The target is a bacterial protein containing a DAGKc (diacylglycerol kinase catalytic) domain.

Target sequence: MPGIGVILNPNSKTYKNNPNRMNRMGFIVGDKASCKQTEDLQDLRRVAEEFKTRDVDILAISGGDGTNHCTLTTFFNVYGDKPLPKIAFLRGGTLNTVARALGIKGSSETLLSQLLVKYHEDKPFKTTEGHLMKINDEYGFIFGLGVIYNFMEAYYNGGNPSPLIAGWTLIKSVSSALINGPLACKMFDRFDAEVTVNGKKWPFANYSALYCGSINQLGLDFKVFYTVDKNPGKFHAAGFALPPRNILKYIPKMYMGQPSGCPDLIEEPTSEMTIKLKKPLPYTIDGDMKDPLDTFHITMGPTLTVIVP

The starting design was a 73-residue helical minibinder: MKFFYKLYKDKRFKKDLKEFEKKHGDPFLTQALLVYVLFYFFYSKRIARKVVKKYNISKEDVKYFRKVGKEIA

Predicted structure:
């Protein structure tokens, strides 16, 4: 019987801040699934080999967007041509952007309990497609450079990450941008880049932000990737070359998922995006903060079968 | 500028936000309430109303947090 493989990341802020939650997940699992705590990428690779060999039916991931990203990247690399099992996103992060975009709600504990009951009662699962991007040799739903990375950095440096802290970070950023203050100016530092989308170079020589997504929202429920809902097989590529004060009038449209009309904000659906930076910059994939690179080739990646309620 | 600094420093507002989050058990609803306040005081009532509709924030809570915001302003 192939069974369920469950990934828990003990180093996630959720489990570090609440060690008892890790214990509760273990009690819920009991002997009904293979539950693995993965401390680093080496552990994760070892677990992926084990689950591949055992041919598990369901890969359940408890964690935030970054844990999902790292787990899926590792599993795709280990599985190679072998299809991944059905994916169950159990949440367990603070923002859970991907899970929220797929309509997955509830605590990790509740989601895991429901999954185990349904599987062992041999009940059918409702599924949907999750469309990943391939970013160089990694996989994810959201990619960001510049403002996107810098906002995430400010959010994480605020101590105990939470949706409330993310909301306050937004308010601080808007307030700073109104007066061209030091927080906003640092966040909007320009960088030189050559960007090619749909076979055409984008018009700017430098940018404040470059970002893309294969789900319709970026975070804080900002529907910035609104074109993905009507453009199957594509992700939403975007970038802007705006100073902090000038972005402010477009924030409501970015929140609502509407075209900005801004000439210094470019966006379009695409299946391929190439970014060549003059100097290496750090980047983020699904909230995971990455060491600097100078070249990104982004394509539509594999499609996941995701269990939904 | 001065308004959001006052808001961030206001102990009553922070306490009421945390009580709201605890009452509803929904940190994303509480985040949405902050976005509502931002949109109401910096942008427009029309845009702010869209946040209320999207998250089904109660009329009573909207009224209360709007009132607290005005008192700080």
């Amino acid at each position: 019987m192939p069974g369920i493989g469950v990934i828990l990341n003990p180093n996630s802020k959720t489990y570090k801040n609440n060690p008892n939650r890790m214990n509760r997940m273990g009690f819920i699992v009991g002997d009904k699934a293979s539950c693995k705590q993965t401390e680093d990428l080496q552990d994760l690779r070892r677990v992926a080999e084990e689950f591949k060999t055992r041919d598990v039916d369901i890969l359940a991931i408890s964690g935030g967007d970054g844990t999902n990203h790292c787990t899926l990247t590792t599993f795709f690399n280990v599985y190679g041509d072998k299809p991944l099992p059905k994916i169950a996103f159990l949440r367990g992060g603070t923002l859970n952007t991907v899970a929220r975009a797929l309509g997955i709600k509830g605590s990790s504990e509740t989601l895991l309990s429901q999954l185990l009951v349904k599987y062992h009662e041999d009940k059918p699962f409702k599924t949907t497609e999750g469309h990943l991007m391939k970013i160089n040799d990694e996989y994810g739903f959201i990619f960001g450079l510049g403002v996107i990375y810098n906002f995430m950095e400010a959010y994480y440096n605020g101590g105990n990450p939470s949706p409330l802290i993310a909301g306050w970070t937004l308010i601080k950023s808007v307030s700073s941008a109104l007066i061209n203050g030091p927080l906003a100016c640092k966040m909007f530092d320009r960088f030189d880049a050559e960007v090619t989308v749909n076979g055409k170079k984008w018009p700017f020589a430098n940018y404040s932000a470059l970002y893309c997504g294969s789900i319709n929202q970026l975070g804080l429920d900002f529907k910035v990737f609104y074109t993905v809902d009507k453009n199957p097989g594509k992700f939403h590529a975007a970038g802007f070359a705006l100073p902090p004060r000038n972005i402010l009038k477009y924030i409501p449209k970015m929140y609502m998922g509407q075209p900005s009309g801004c000439p210094d904000l470019i966006e379009e659906p695409t299946s391929e995006m190439t970014i060549k930076l003059k100097k290496p910059l750090p980047y983020t994939i699904d909230g995971d903060m990455k060491d600097p690179l100078d070249t990104f080739h982004i394509t539509m990646g594999p499609t996941l079968t995701v269990i939904v309620p | 500028m001065k308004f959001f600094y006052k808001l961030y420093k206001d102990k009553r507002f922070k306490k009421d936000l945390k009580e709201f989050e605890k009452k509803h058990g929904d940190p994303f609803l509480t985040q949405a309430l902050l976005v509502y306040v931002l949109f109401y005081f910096f942008y427009s009532k029309r845009i702010a109303r869209k946040v209320v509709k999207k998250y089904n924030i109660s009329k009573e809570d909207v009224k209360y947090f709007r009132k607290v915001g005005k008192e700080i302003a």

The site was largely hydrophobic, formed by helical target residues in the stretches P163–L178 and L248–M256, together with L95, R100 and the L220–K223 loop. All structures and effects described here were computed, and real binding may differ. Each round altered the template, meaning the best design so far, and was compared with it. All substitutions were in the binder.

## Round 1: F13M, K54R

F13M in helix 2 and K54R in helix 4 were together predicted to be beneficial. Methionine kept the phenylalanine's contact with target W168. K54 had hydrogen-bonded to the backbone of target D221, close to the like charge of K223. Arginine instead lay against K223 and M256 and bonded to the backbone of Y255 and M256, which may have suited its broad guanidinium group. Neither substitution was tested alone, and both entered the template.

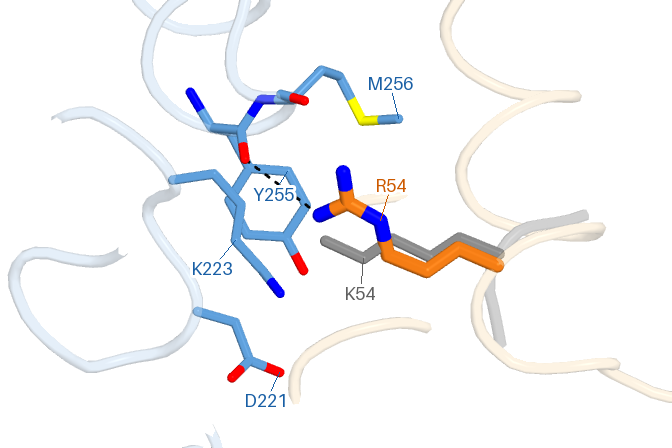
K54R beside D221, K223, Y255 and M256, with the old side chain in gray, the new one in orange and target residues in blue. The close-ups each come from a single predicted structure, whose polar contacts are dashed; the text counts only contacts that most of the models share.

## Round 2: Y5E, F28R, L33V

With Y5E in helix 1 and F28R and L33V in helix 3, predicted binding was reduced, and the template stood. F28 had rested against target L95, R100, P163, L220 and D221. Arginine formed a salt bridge with D221 and a backbone hydrogen bond to L95, but brought positive charge near R100 and gave up nonpolar contact, which may have outweighed those gains. E5 only grazed target S175, where tyrosine had packed. Position 33 made no lasting contact in either form.

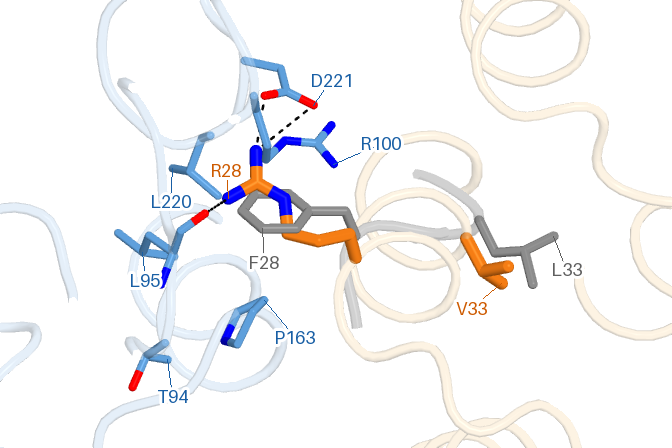
F28R and L33V, with target T94, L95, R100, P163, L220 and D221.

## Round 3: Q31M, F39L

Q31M and F39L, both in helix 3, were predicted to destabilize the complex greatly and were dropped. Methionine traded the glutamine's hydrogen bond to the target L220 backbone for nonpolar contacts with L164 and L220. F39 had met target P252 and Y255, whereas the shorter leucine reached neither. Binder R54 also lost its backbone bonds, so several causes were possible.

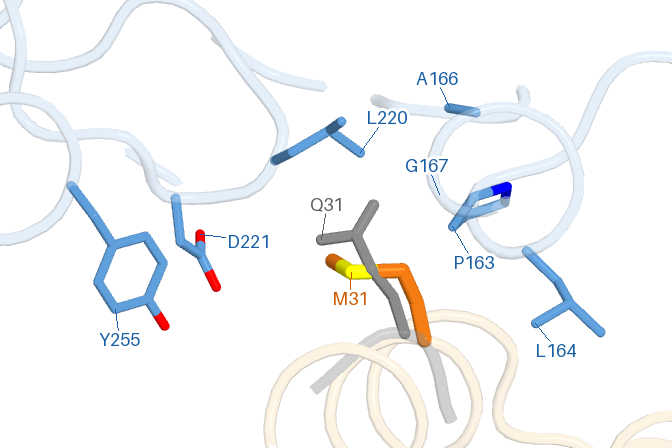
Q31M among target P163, L164, G167, L220 and D221.

## Round 4: F4L, F28W, Y55H

The predicted effect of F4L (helix 1), F28W (helix 3) and Y55H (helix 4) was positive, and all were carried forward. Leucine retained target V174 and S175, while binder M1 took over the contact with L178. Tryptophan lay against target L95, R100 and P163, offering a broad, uncharged ring that plausibly suited both the proline and the arginine. Histidine kept the tyrosine's hydrogen bond to target D221 but lost the one to Y255. The individual contributions could not be separated.

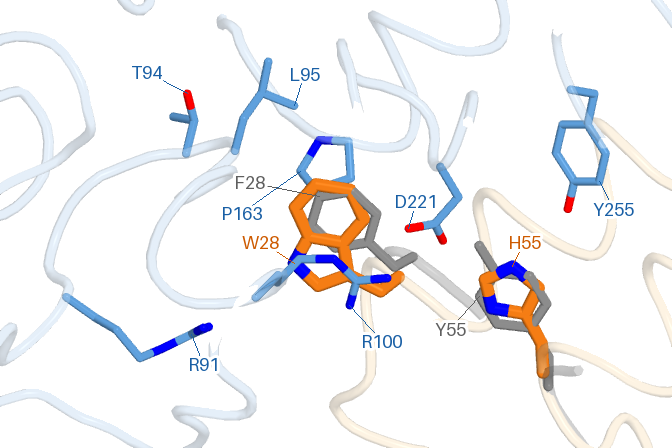
F28W and Y55H, with target L95, R100, P163, D221 and Y255.

## Round 5: Q31I, R54W

The design carrying Q31I in helix 3 and R54W in helix 4 was predicted to bind far worse and was set aside. Isoleucine stayed against target P163 and L220 but could not make the glutamine's backbone hydrogen bond to P163. Tryptophan covered target K223, Y255 and M256 without the arginine's bonds to the D221 and Y255 backbone. Losing those bonds, or fitting a branched residue at 31, may have been responsible.

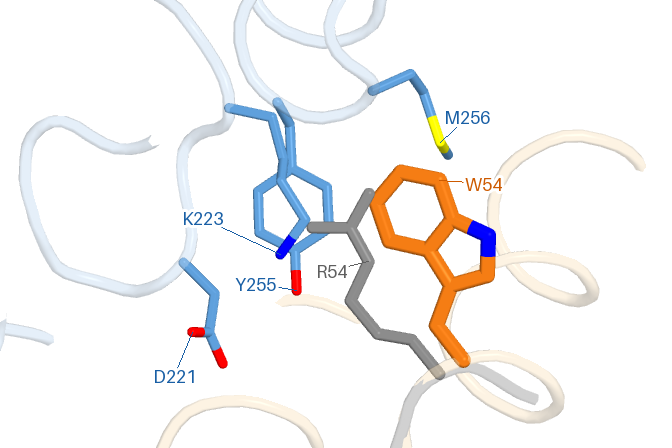
R54W next to target D221, K223, Y255 and M256.

## Round 6: L7F

L7F in helix 1 was predicted to be strongly deleterious, so leucine stayed. It had touched both target W168 and I171, while phenylalanine held only I171. The rigid ring probably fitted poorly beside W168, despite being hydrophobic.

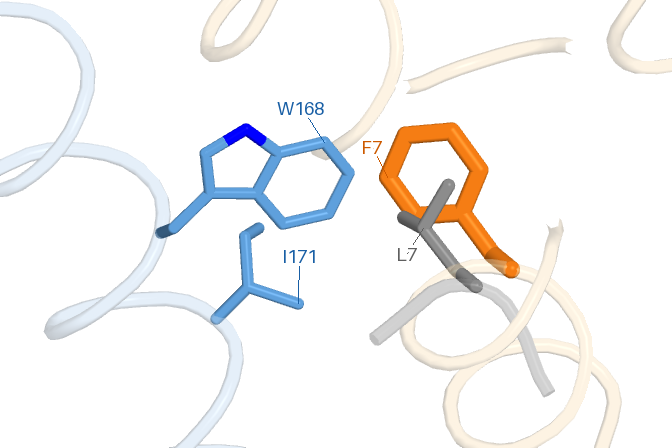
L7F with target W168 and I171.

## Round 7: L34I

Predicted binding fell with L34I in helix 3, which was not kept. Isoleucine preserved the leucine's contacts with target G167, W168 and I171 and added L164, although binder T30 lost L164. The contacts did not clearly explain the decline. Branching nearer the backbone may have been awkward here.

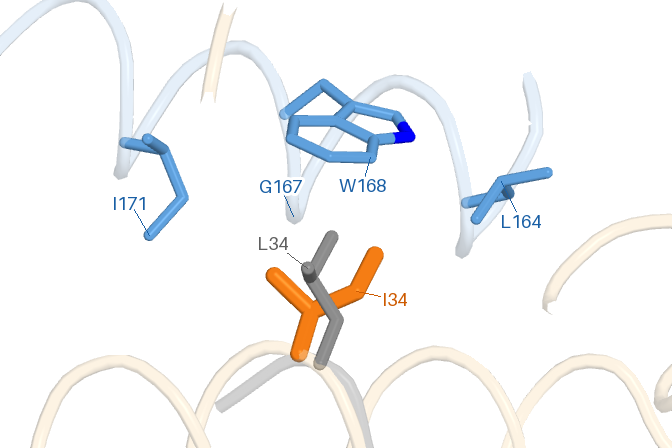
L34I facing target L164, G167, W168 and I171.

## Round 8: Q31A

Q31A in helix 3 was predicted to stabilize the complex and joined the template. Alanine still touched target P163, but gave up the glutamine's hydrogen bond there and its contact with L220. Meanwhile, binder W28 gained a hydrogen bond to the target L95 backbone. The glutamine's bond was thus dispensable, and a small, helix-favoring residue may have let the surfaces settle together. This would also fit the poor results with methionine and isoleucine, though those came with other substitutions.

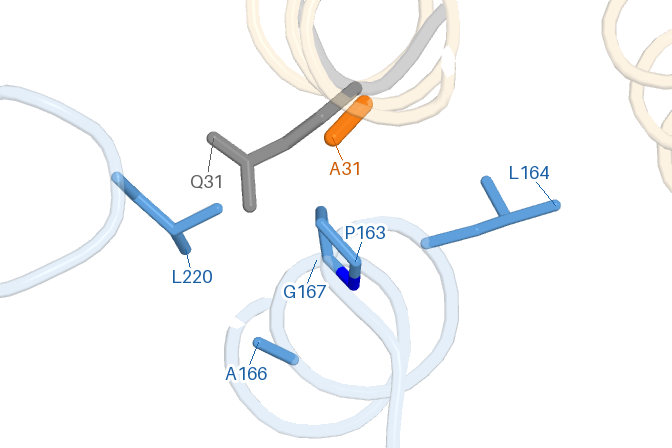
Q31A near target P163, L164, A166, G167 and L220.

## Round 9: Y8S, I47F, R66I

Combining Y8S (helix 1), I47F (helix 4) and R66I (helix 5) had a negative predicted effect, and none was retained. Y8 had spanned target W168, I171 and K172, a surface too broad for serine to cover, which was a likely cost. F47 added target Y255 to the isoleucine's contacts with P252 and M256. Position 66 had no steady partner before or after.

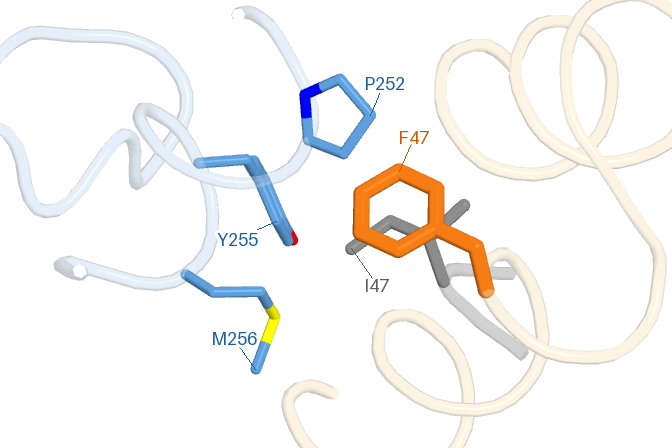
I47F with target P252, Y255 and M256.

## Round 10: E21V, V35L, L38E

E21V in helix 2, with V35L and L38E in helix 3, sharply reduced predicted binding and was discarded. V21 firmed up a marginal contact with target L164, and L35 reached F222 where valine had only brushed Y255. However, E38 lost the leucine's hold on target L170 and I171, and binder M13 and L17 came off W168. A carboxylate facing that nonpolar patch was the most plausible cause.

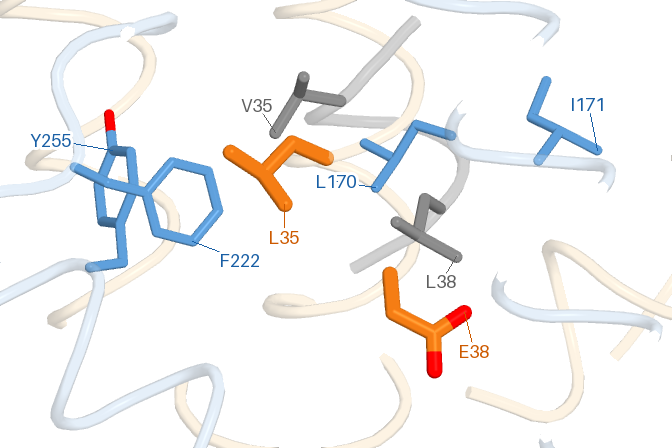
L38E and V35L, with target L170, I171, F222 and Y255.

## Round 11: L7K

L7K in helix 1 was predicted to bind much worse, leaving the template unchanged. Lysine held neither target W168 nor I171, and binder L4 and Y8 lost contacts too, despite a new hydrogen bond from binder D10 to W168. As with phenylalanine, the result suggested that leucine's fit against W168 helped seat this helix.

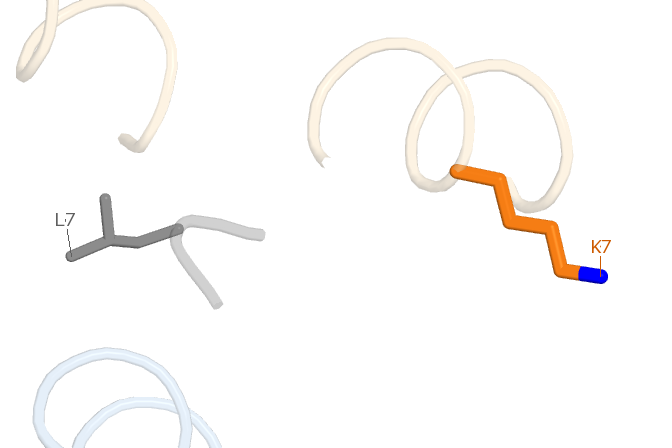
L7K, with the old binder overlaid on the new pose and no target residue near enough to draw.

## Round 12: L4I

L4I in helix 1 was predicted to be neutral, and the template kept leucine. Isoleucine maintained the contacts with target V174 and S175 and added L178. This position apparently accepted either aliphatic shape.

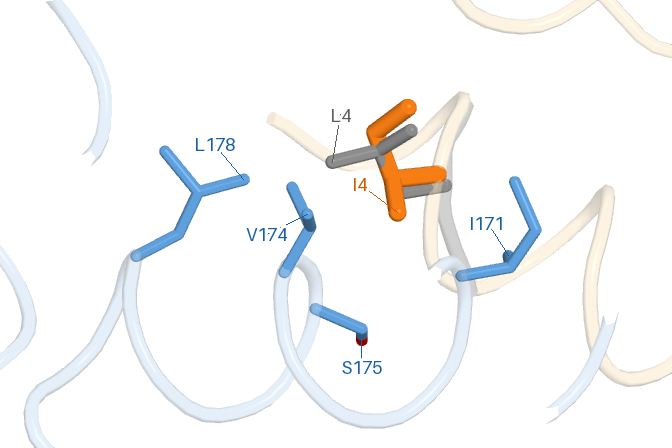
L4I beside target I171, V174, S175 and L178.

## Round 13: E21K, L38I, F42L

For E21K in helix 2 with L38I and F42L in helix 3, the predicted effect was strongly negative, and none was adopted. Position 21 remained at the fringe of target L164. I38 kept target I171 but lost L170, and L42 scarcely reached V174, where phenylalanine had covered V174 and L178. Thinner packing along this target helix was the likely reason.

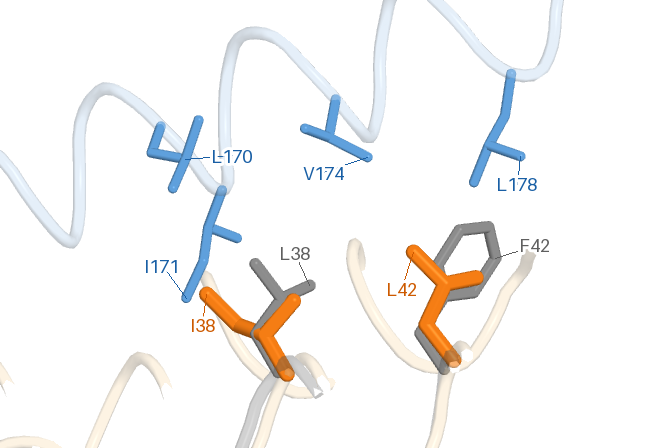
L38I and F42L, with target L170, I171, V174 and L178.

## Round 14: L34Y

L34Y in helix 3 was predicted to be highly deleterious and was not kept. Tyrosine met the same target residues as leucine (L164, G167, W168 and I171), but binder L7, M13 and L17 all lost W168. The larger ring probably disturbed the cluster around that tryptophan. Together with L34I, this pointed to a space closely matched to leucine.

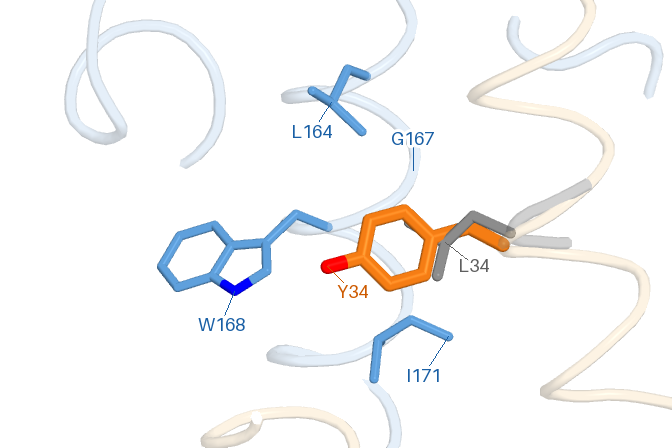
L34Y against target L164, G167, W168 and I171.

## Final design and target preferences

The best design came from round 8 and carried F4L, F13M, F28W, Q31A, K54R and Y55H. It was predicted to bind far better than the starting design, with a confidently modelled interface.

Final sequence: MKFLYKLYKDKRMKKDLKEFEKKHGDPWLTAALLVYVLFYFFYSKRIARKVVKRHNISKEDVKYFRKVGKEIA

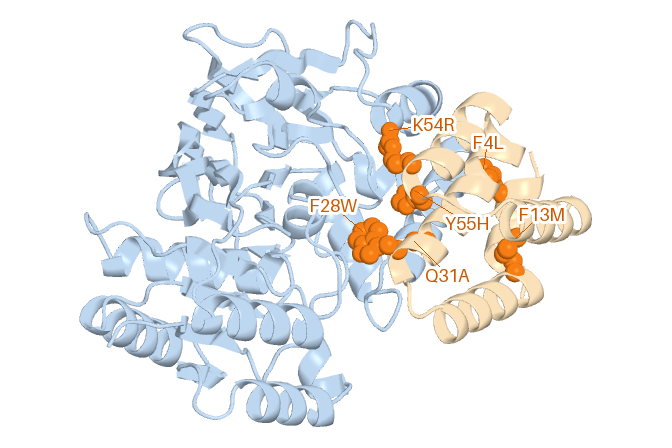
The final complex, with the target in pale blue, the binder in pale orange and side chains that differ from the start as orange spheres.

The predictions favored a close-fitting nonpolar cluster around target W168 and I171, supplied by binder L7, Y8, M13, L17 and L34. Single substitutions supported leucine at 7 and 34 and alanine at 31, facing target P163. Position 4 took leucine or isoleucine equally well.

Evidence from combined substitutions was less direct. It favored leucine at 38 against target L170 and I171, and aromatic residues at 8, 28, 39 and 42. Near target D221 and Y255, it favored hydrogen-bonding side chains such as binder R54 and H55.

The predictions argued against charges facing the hydrophobic target helix, rings at 7 or 34, and shrinking the aromatic residues at 8, 39 and 42. Larger side chains at 31 and positive charge beside target R100 also appeared best avoided.